The target was a DUF4242 domain-containing protein from Ramlibacter algicola.

Target sequence: MPRFVIERDIPHLGQWTPTDLQAASRTSCGVLQAMGPQVQWVHSYVTGDKMYCVYQAADEELVREHARRGGFPANAVNRILSVIDPTTAETQPA

Starting nanobody, numbered sequentially along the chain: QVQLQESGGGLVQPGGSLRLSCIASGRTDSIVQMGWFRQVPGKERTFVSGIFLKIELTYYVNSVKGRFTISRDRAKNTVYLQMNSLKPEDTAVYYCAAEGMDESLPYWGQGTQVTVSS

The predicted pose of the binder on its target:
């Protein structure tokens, strides 16, 4: 199943309280339950003014539909083609 | 296109209150969040408060928490900022902003002056 990175511009995000984050997360989970298994939230990175969300979905439109139903911005949606880390520097295939 | 019109600014004494309004018009169905920013001359525009319109999740810069309340009226496509316990440091031009689902840049209003002085 393809993975996507979503950028969400949220002013002052880094100063949100745990209660604010919980409320947003509950909304996202509720939308995902209604949409079924073709879209899955993996995790999100909370930064100062931008959230980076990682989703698995059958296609990009499901990611945008999740954003629309939840009322969250989806300022950029990019398909993840590969993931690299320090082990990528090794000389042998895994 | 989205157009934003602010109103409700003015002169008020310290400890007073004002209510700002922002009416959105045009293609408003695509707006996912709205908010308020403020600017003091010679400084950058800074965040004050925001709201996700569908779920009405509200958030604030720390310096206004407990004093300012953002809200919306869905029927009027209007967002409000109730400003209580105003301080001289709240003096600024207040701008309404709106952001669409797929857009990279927000829409801005013309601004409304808020002045807090004795």
């Amino acid at each position: 199943m393809p993975r996507f990175v979503i950028e969400r511009d949220i002013p002052h995000l880094g100063q949100w309280t745990p209660t604010d984050l919980q409320a947003a997360s509950r909304t996202s989970c509720g939308v995902l339950q209604a949409m079924g298994p073709q879209v899955q939230w993996v995790h999100s990175y909370v930064t100062g003014d931008k959230m980076y969300c990682v989703y698995q979905a059958a296609d990009e439109e499901l990611v945008r539909e999740h954003a629309r139903r939840g009322g969250f911005p989806a300022n950029a949606v990019n398909r993840i083609l590969s993931v690299i880390d320090p082990t990528t520097a090794e000389t042998q295939p895994a | 296109q989205v157009q934003l019109q602010e109103s409700g600014g003015g002169l008020v004494q310290p400890g007073g209150s004002l209510r700002l309004s922002c009416i959105a018009s045009g293609r408003t169905d695509s707006i996912v969040q709205m908010g308020w920013f403020r600017q003091v001359p010679g400084k950058e525009r800074t965040f004050v408060s925001g709201i996700f319109l569908k779920i009405e999740l509200t958030y604030y810069v720390n310096s206004v928490k407990g004093r300012f309340t953002i809200s919306r009226d869905r029927a009027k496509n209007t967002v409000y900022l109730q400003m209580n316990s105003l301080k001289p440091e709240d003096t600024a031009v207040y701008y309404c902003a709106a952001e669409g689902m797929d857009e990279s840049l927000p829409y801005w209003g013309q601004g409304t002056q808020v002045t807090v002085s004795s």

All structures and binding effects described here were computed rather than measured, and experiments might show something different.

## Variant 1: Y59F

In the binder's CDR2, Y59 rested against the target loop residues I10 and W16. Replacing it with phenylalanine weakened the modelled interaction. The variant could not be placed reliably on the target. The missing hydroxyl apparently mattered, although the original contacts did not show why.

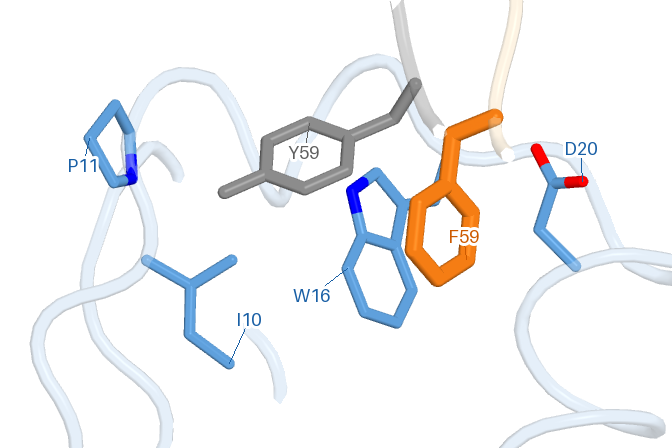
Y59F near target I10, P11, W16 and D20, with the old side chain gray, the new one orange and target residues blue. In every panel, a dashed line is a polar contact in that particular model; only those that persist from model to model count as bonds in the text.

## Variant 2: M101F

M101 in CDR3 lay against A67 and R68 of a target helix and formed a backbone-to-backbone hydrogen bond with target A74. Phenylalanine left predicted binding essentially unchanged, so the starting design remained the incumbent. The ring kept those contacts and added packing against R64 and A74, suggesting room for bulk but little reward for it.

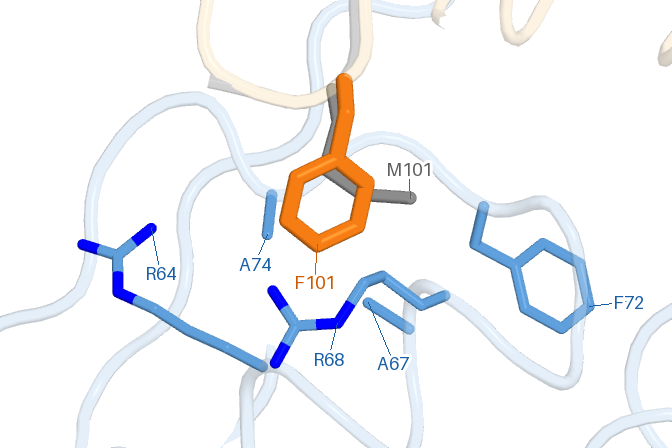
M101F beside target R64, A67, R68, F72 and A74.

## Variant 3: K54S

This edit shortened K54 in CDR2, which touched target R69 and G71 and hydrogen-bonded to the R69 backbone. The variant was inferior by the score. Its pose was uncertain, but serine was probably too short to reach the end of the helix as lysine had.

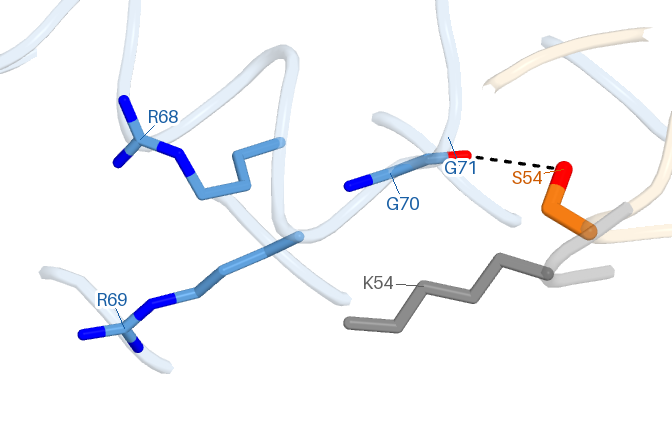
K54S beside target R68, R69, G70 and G71.

## Variant 4: E103T

Threonine replaced E103, a CDR3 residue whose backbone hydrogen-bonded to target N75. The modelled interaction stayed about level, and the edit was not kept. The bond persisted, as might be expected of a contact made by the main chain.

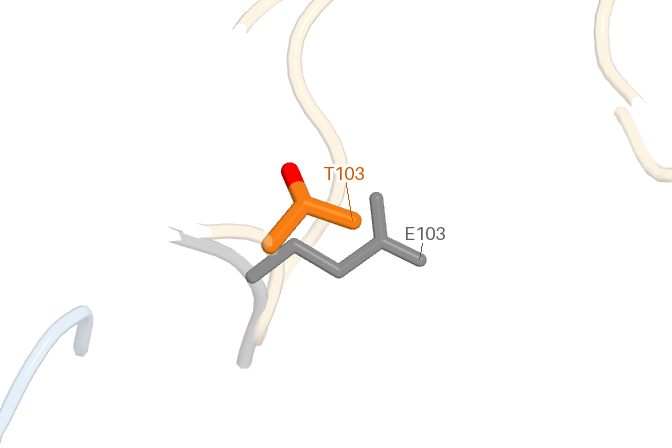
E103T, with no target residue close enough to be drawn.

## Variant 5: D102Y

D102 in CDR3 formed a salt bridge with target R64. Changing it to tyrosine was predicted to boost binding, and this variant became the incumbent. Y102 gave up the salt bridge and hydrogen-bonded to target R68, one helical turn away. Exposed ion pairs often gain little over solvation by water, so a longer, neutral polar side chain may have suited these arginines better.

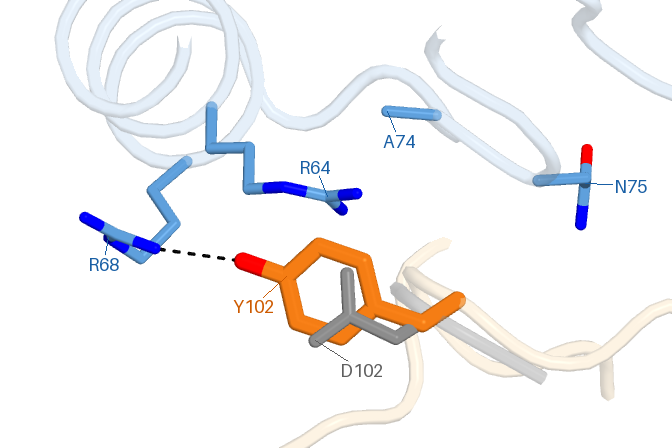
D102Y among target R64, R68, A74 and N75.

## Variant 6: M101V

Valine was tried in place of the binder's M101, which packed against target A67 and R68. The modelled interaction became weaker than the incumbent's. V101 retained A67 and the backbone bond to A74 but no longer reached R68, a plausible cost of the shorter side chain in this setting.

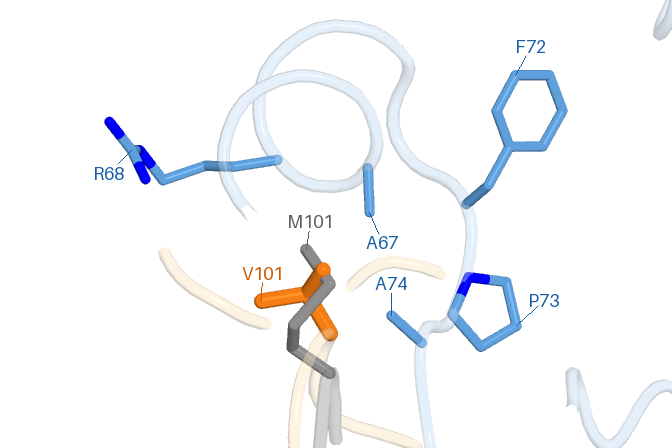
M101V beside target A67, R68, F72, P73 and A74.

## Variant 7: F52W

In the incumbent, F52 of CDR2 sat among target I10, W16, F72 and P73. Enlarging it to tryptophan was predicted to diminish binding sharply. No dependable pose emerged, but the larger ring may have overcrowded this hydrophobic patch.

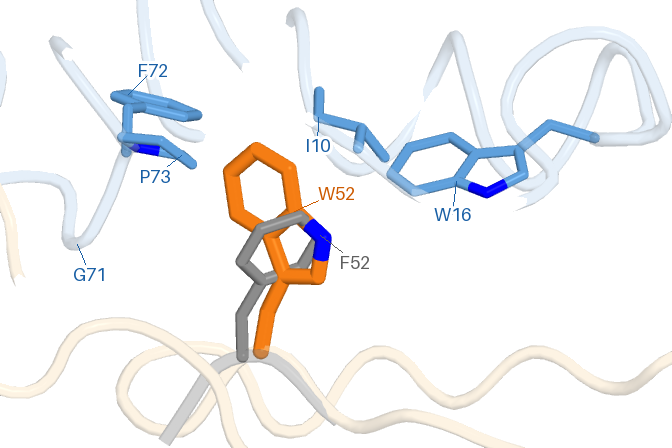
F52W among target I10, W16, F72 and P73.

## Variant 8: S104V

S104 in CDR3 only grazed the target strand residues D9 and N75. With valine there, the variant was far inferior by the score and had no trustworthy placement. A branched, nonpolar group may have been unwelcome at this polar edge, though such faint contacts did not explain so large a loss.

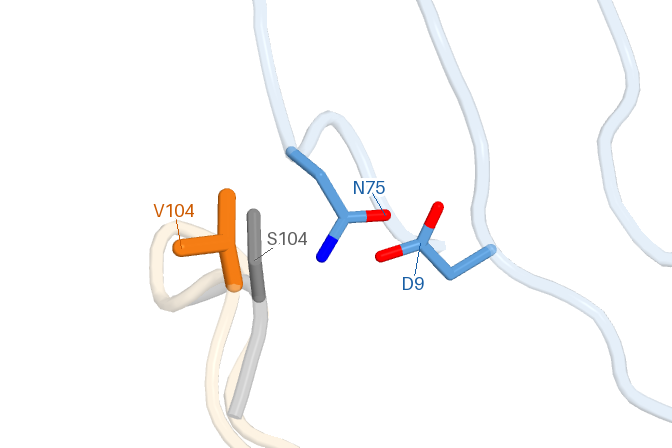
S104V near target D9 and N75.

## Variant 9: F52L

Leucine replaced the binder's F52 in the patch formed by target I10, W16, F72 and P73. The modelled interaction grew stronger, and F52L joined D102Y in the incumbent. L52 touched only W16 and F72, but binder V32 gained contact with target F72, and binder L57 with target D20. The smaller side chain probably let its neighbours settle closer, a reading consistent with the tryptophan result.

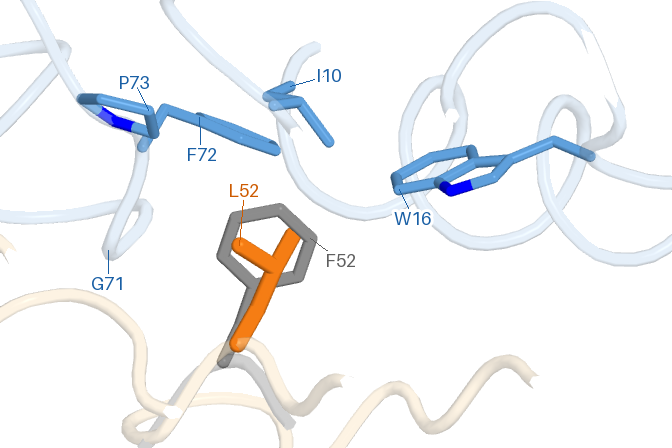
F52L among target I10, W16, F72 and P73.

## Variant 10: I55P/Y59F

Two CDR2 residues changed together: I55, which touched target T27, and Y59, which lay against target I10, H12 and W16. The pair was predicted to diminish binding greatly, and the binding geometry was left unresolved. Y59F had already been unfavorable alone, and proline may have distorted the loop, but their shares could not be separated.

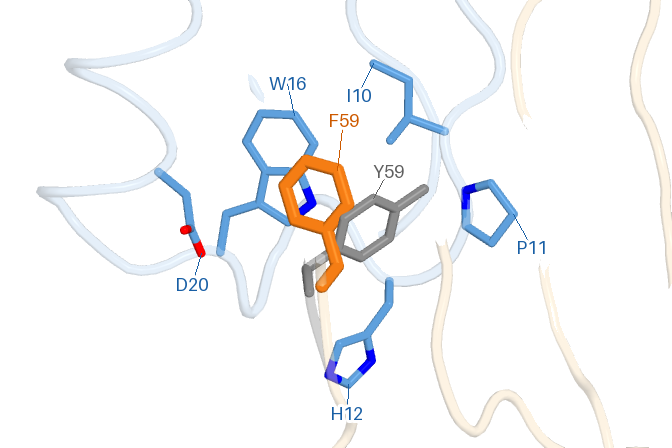
Y59F near target I10, H12 and W16, with the variant laid onto the earlier design's pose.

## Variant 11: G100S

This edit gave a side chain to G100 in CDR3, which made only glancing contact with target N75. By the score, the variant was inferior. S100 found no consistent partner, and binder Y102 lost the contact it had with target A74 in the incumbent. Glycine may have allowed a loop shape that serine disfavored.

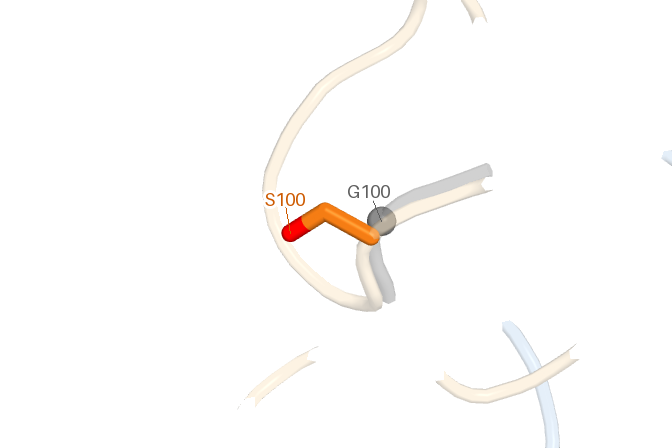
G100S, with no target residue near enough to appear.

## Variant 12: V32F/L57I

V32 in CDR1 lay on target G71, F72 and P73, while L57 in CDR2 met target W16, D20, A23 and A24. Editing both made the modelled interaction much weaker. No reliable pose was available to show why; crowding by phenylalanine, the altered branching of isoleucine, or both could have been responsible.

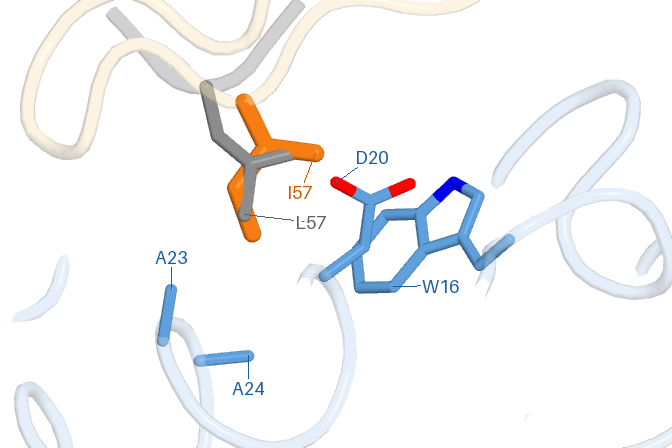
L57I beside target W16, D20, A23 and A24.

## Variant 13: E103Y

Tyrosine took the place of the binder's E103, which held target N75 through its backbone. The edit was predicted to diminish binding. That bond survived, but binder V32 lost target G71 and F72, and binder Y102 lost target A74. Since threonine had been tolerated, the likelier cause was a shift induced by the bulky ring rather than the loss of charge.

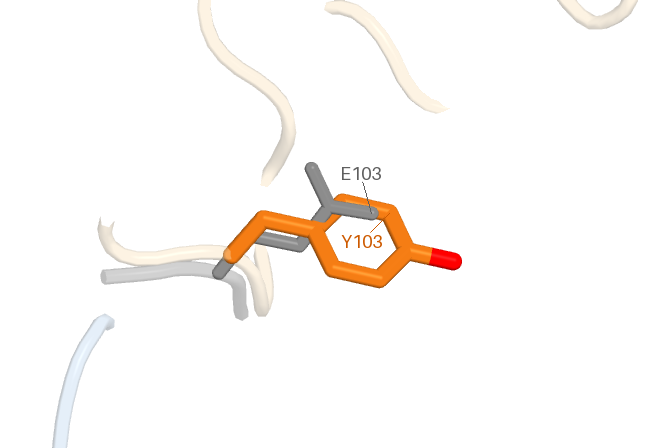
E103Y, with no target residue within drawing range.

## Variant 14: L57V/M101V

Valines replaced binder L57, which spanned target W16, D20, A23 and A24, and binder M101, which now touched target A67, R68 and P73. The combination proved inferior by the score. V57 kept only W16, while V101 packed against A67 and R68 and exchanged its backbone bond to A74 for one to R64. Contacts also shifted elsewhere: binder I55 gained target A24, for example, while binder F37 lost target P11. The rearrangement apparently failed to make up for two shortened side chains.

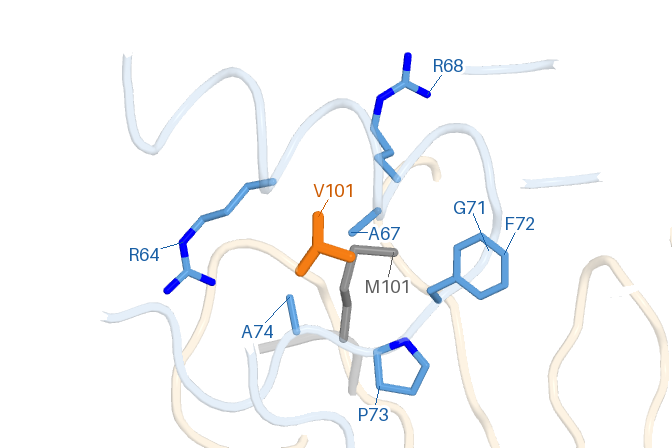
M101V beside target R64, A67, R68, P73 and A74.

## Variant 15: S104V

S104V was tried again, now with L52 present and with S104 still just brushing target D9 and N75. The modelled interaction weakened. V104 kept only a marginal contact with D9, again suggesting that this polar edge offered a nonpolar group little.

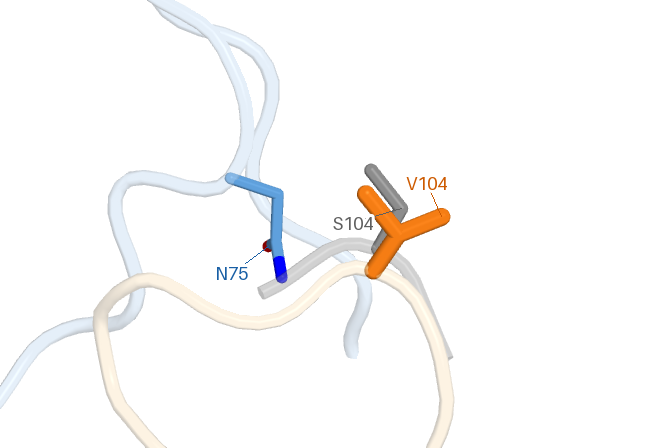
S104V near target N75.

## Variant 16: E99Q/M101V

E99 in CDR3 hydrogen-bonded to target N75 but lay close to the like charge of target D9. It was edited along with M101, which contacted target A67, R68, P73 and A74. The variant was superior by the score and became the incumbent.

Q99 kept the N75 bond without the negative charge, and V101 kept A67 and the backbone bond to A74. Binder K54 gained target G70, while binder Y102 lost target A74. Relief of repulsion was a plausible explanation, given that M101V had been unfavorable in an earlier background, but E99Q was never tested alone and the gain belonged to the pair.

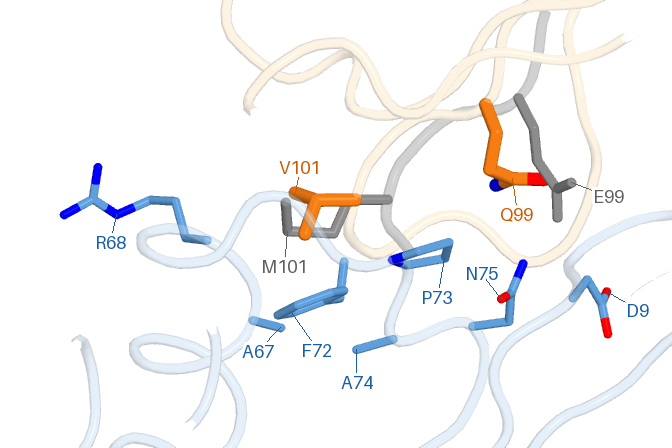
E99Q/M101V with target D9, A67, R68, A74 and N75.

## What the predictions favored

The best design carried F52L/E99Q/M101V/D102Y. It was far superior to the start by the score, and its interface was predicted with confidence.

Final sequence: QVQLQESGGGLVQPGGSLRLSCIASGRTDSIVQMGWFRQVPGKERTFVSGILLKIELTYYVNSVKGRFTISRDRAKNTVYLQMNSLKPEDTAVYYCAAQGVYESLPYWGQGTQVTVSS

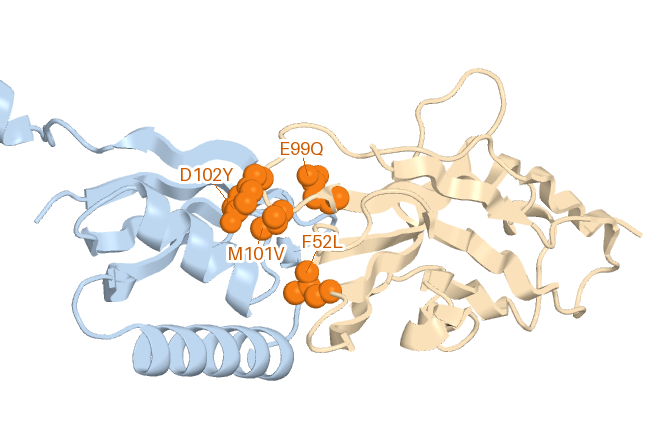
The whole final complex, with the target pale blue, the binder pale orange and the side chains that differ from the start as orange spheres.

The predictions favored hydrophobic cover of two target loop regions, one bearing I10, P11, H12 and W16 and the other G71, F72 and P73. Binder V32, L52, L57 and Y59 supplied it, with framework residues F37, F47 and V61. Fit appeared to count for more than size: at position 52, leucine surpassed phenylalanine and tryptophan fell far behind, while position 59 preferred tyrosine to phenylalanine.

Around this core, the favored design hydrogen-bonded to the target backbone through Q33, the long side chain of K54, the main chain of V101, and Y102, which finally bonded to and lay against target R64. Target N75 was held by Q99 and the backbone of E103. Tyrosine was preferred to aspartate at 102, and neutral glutamine at 99 was favored in combination with valine at 101.

The predictions argued against shortening K54, shortening M101 on its own, giving G100 a side chain, or placing tyrosine at 103 or valine at 104. They also disfavored every paired edit that altered V32, I55 or L57.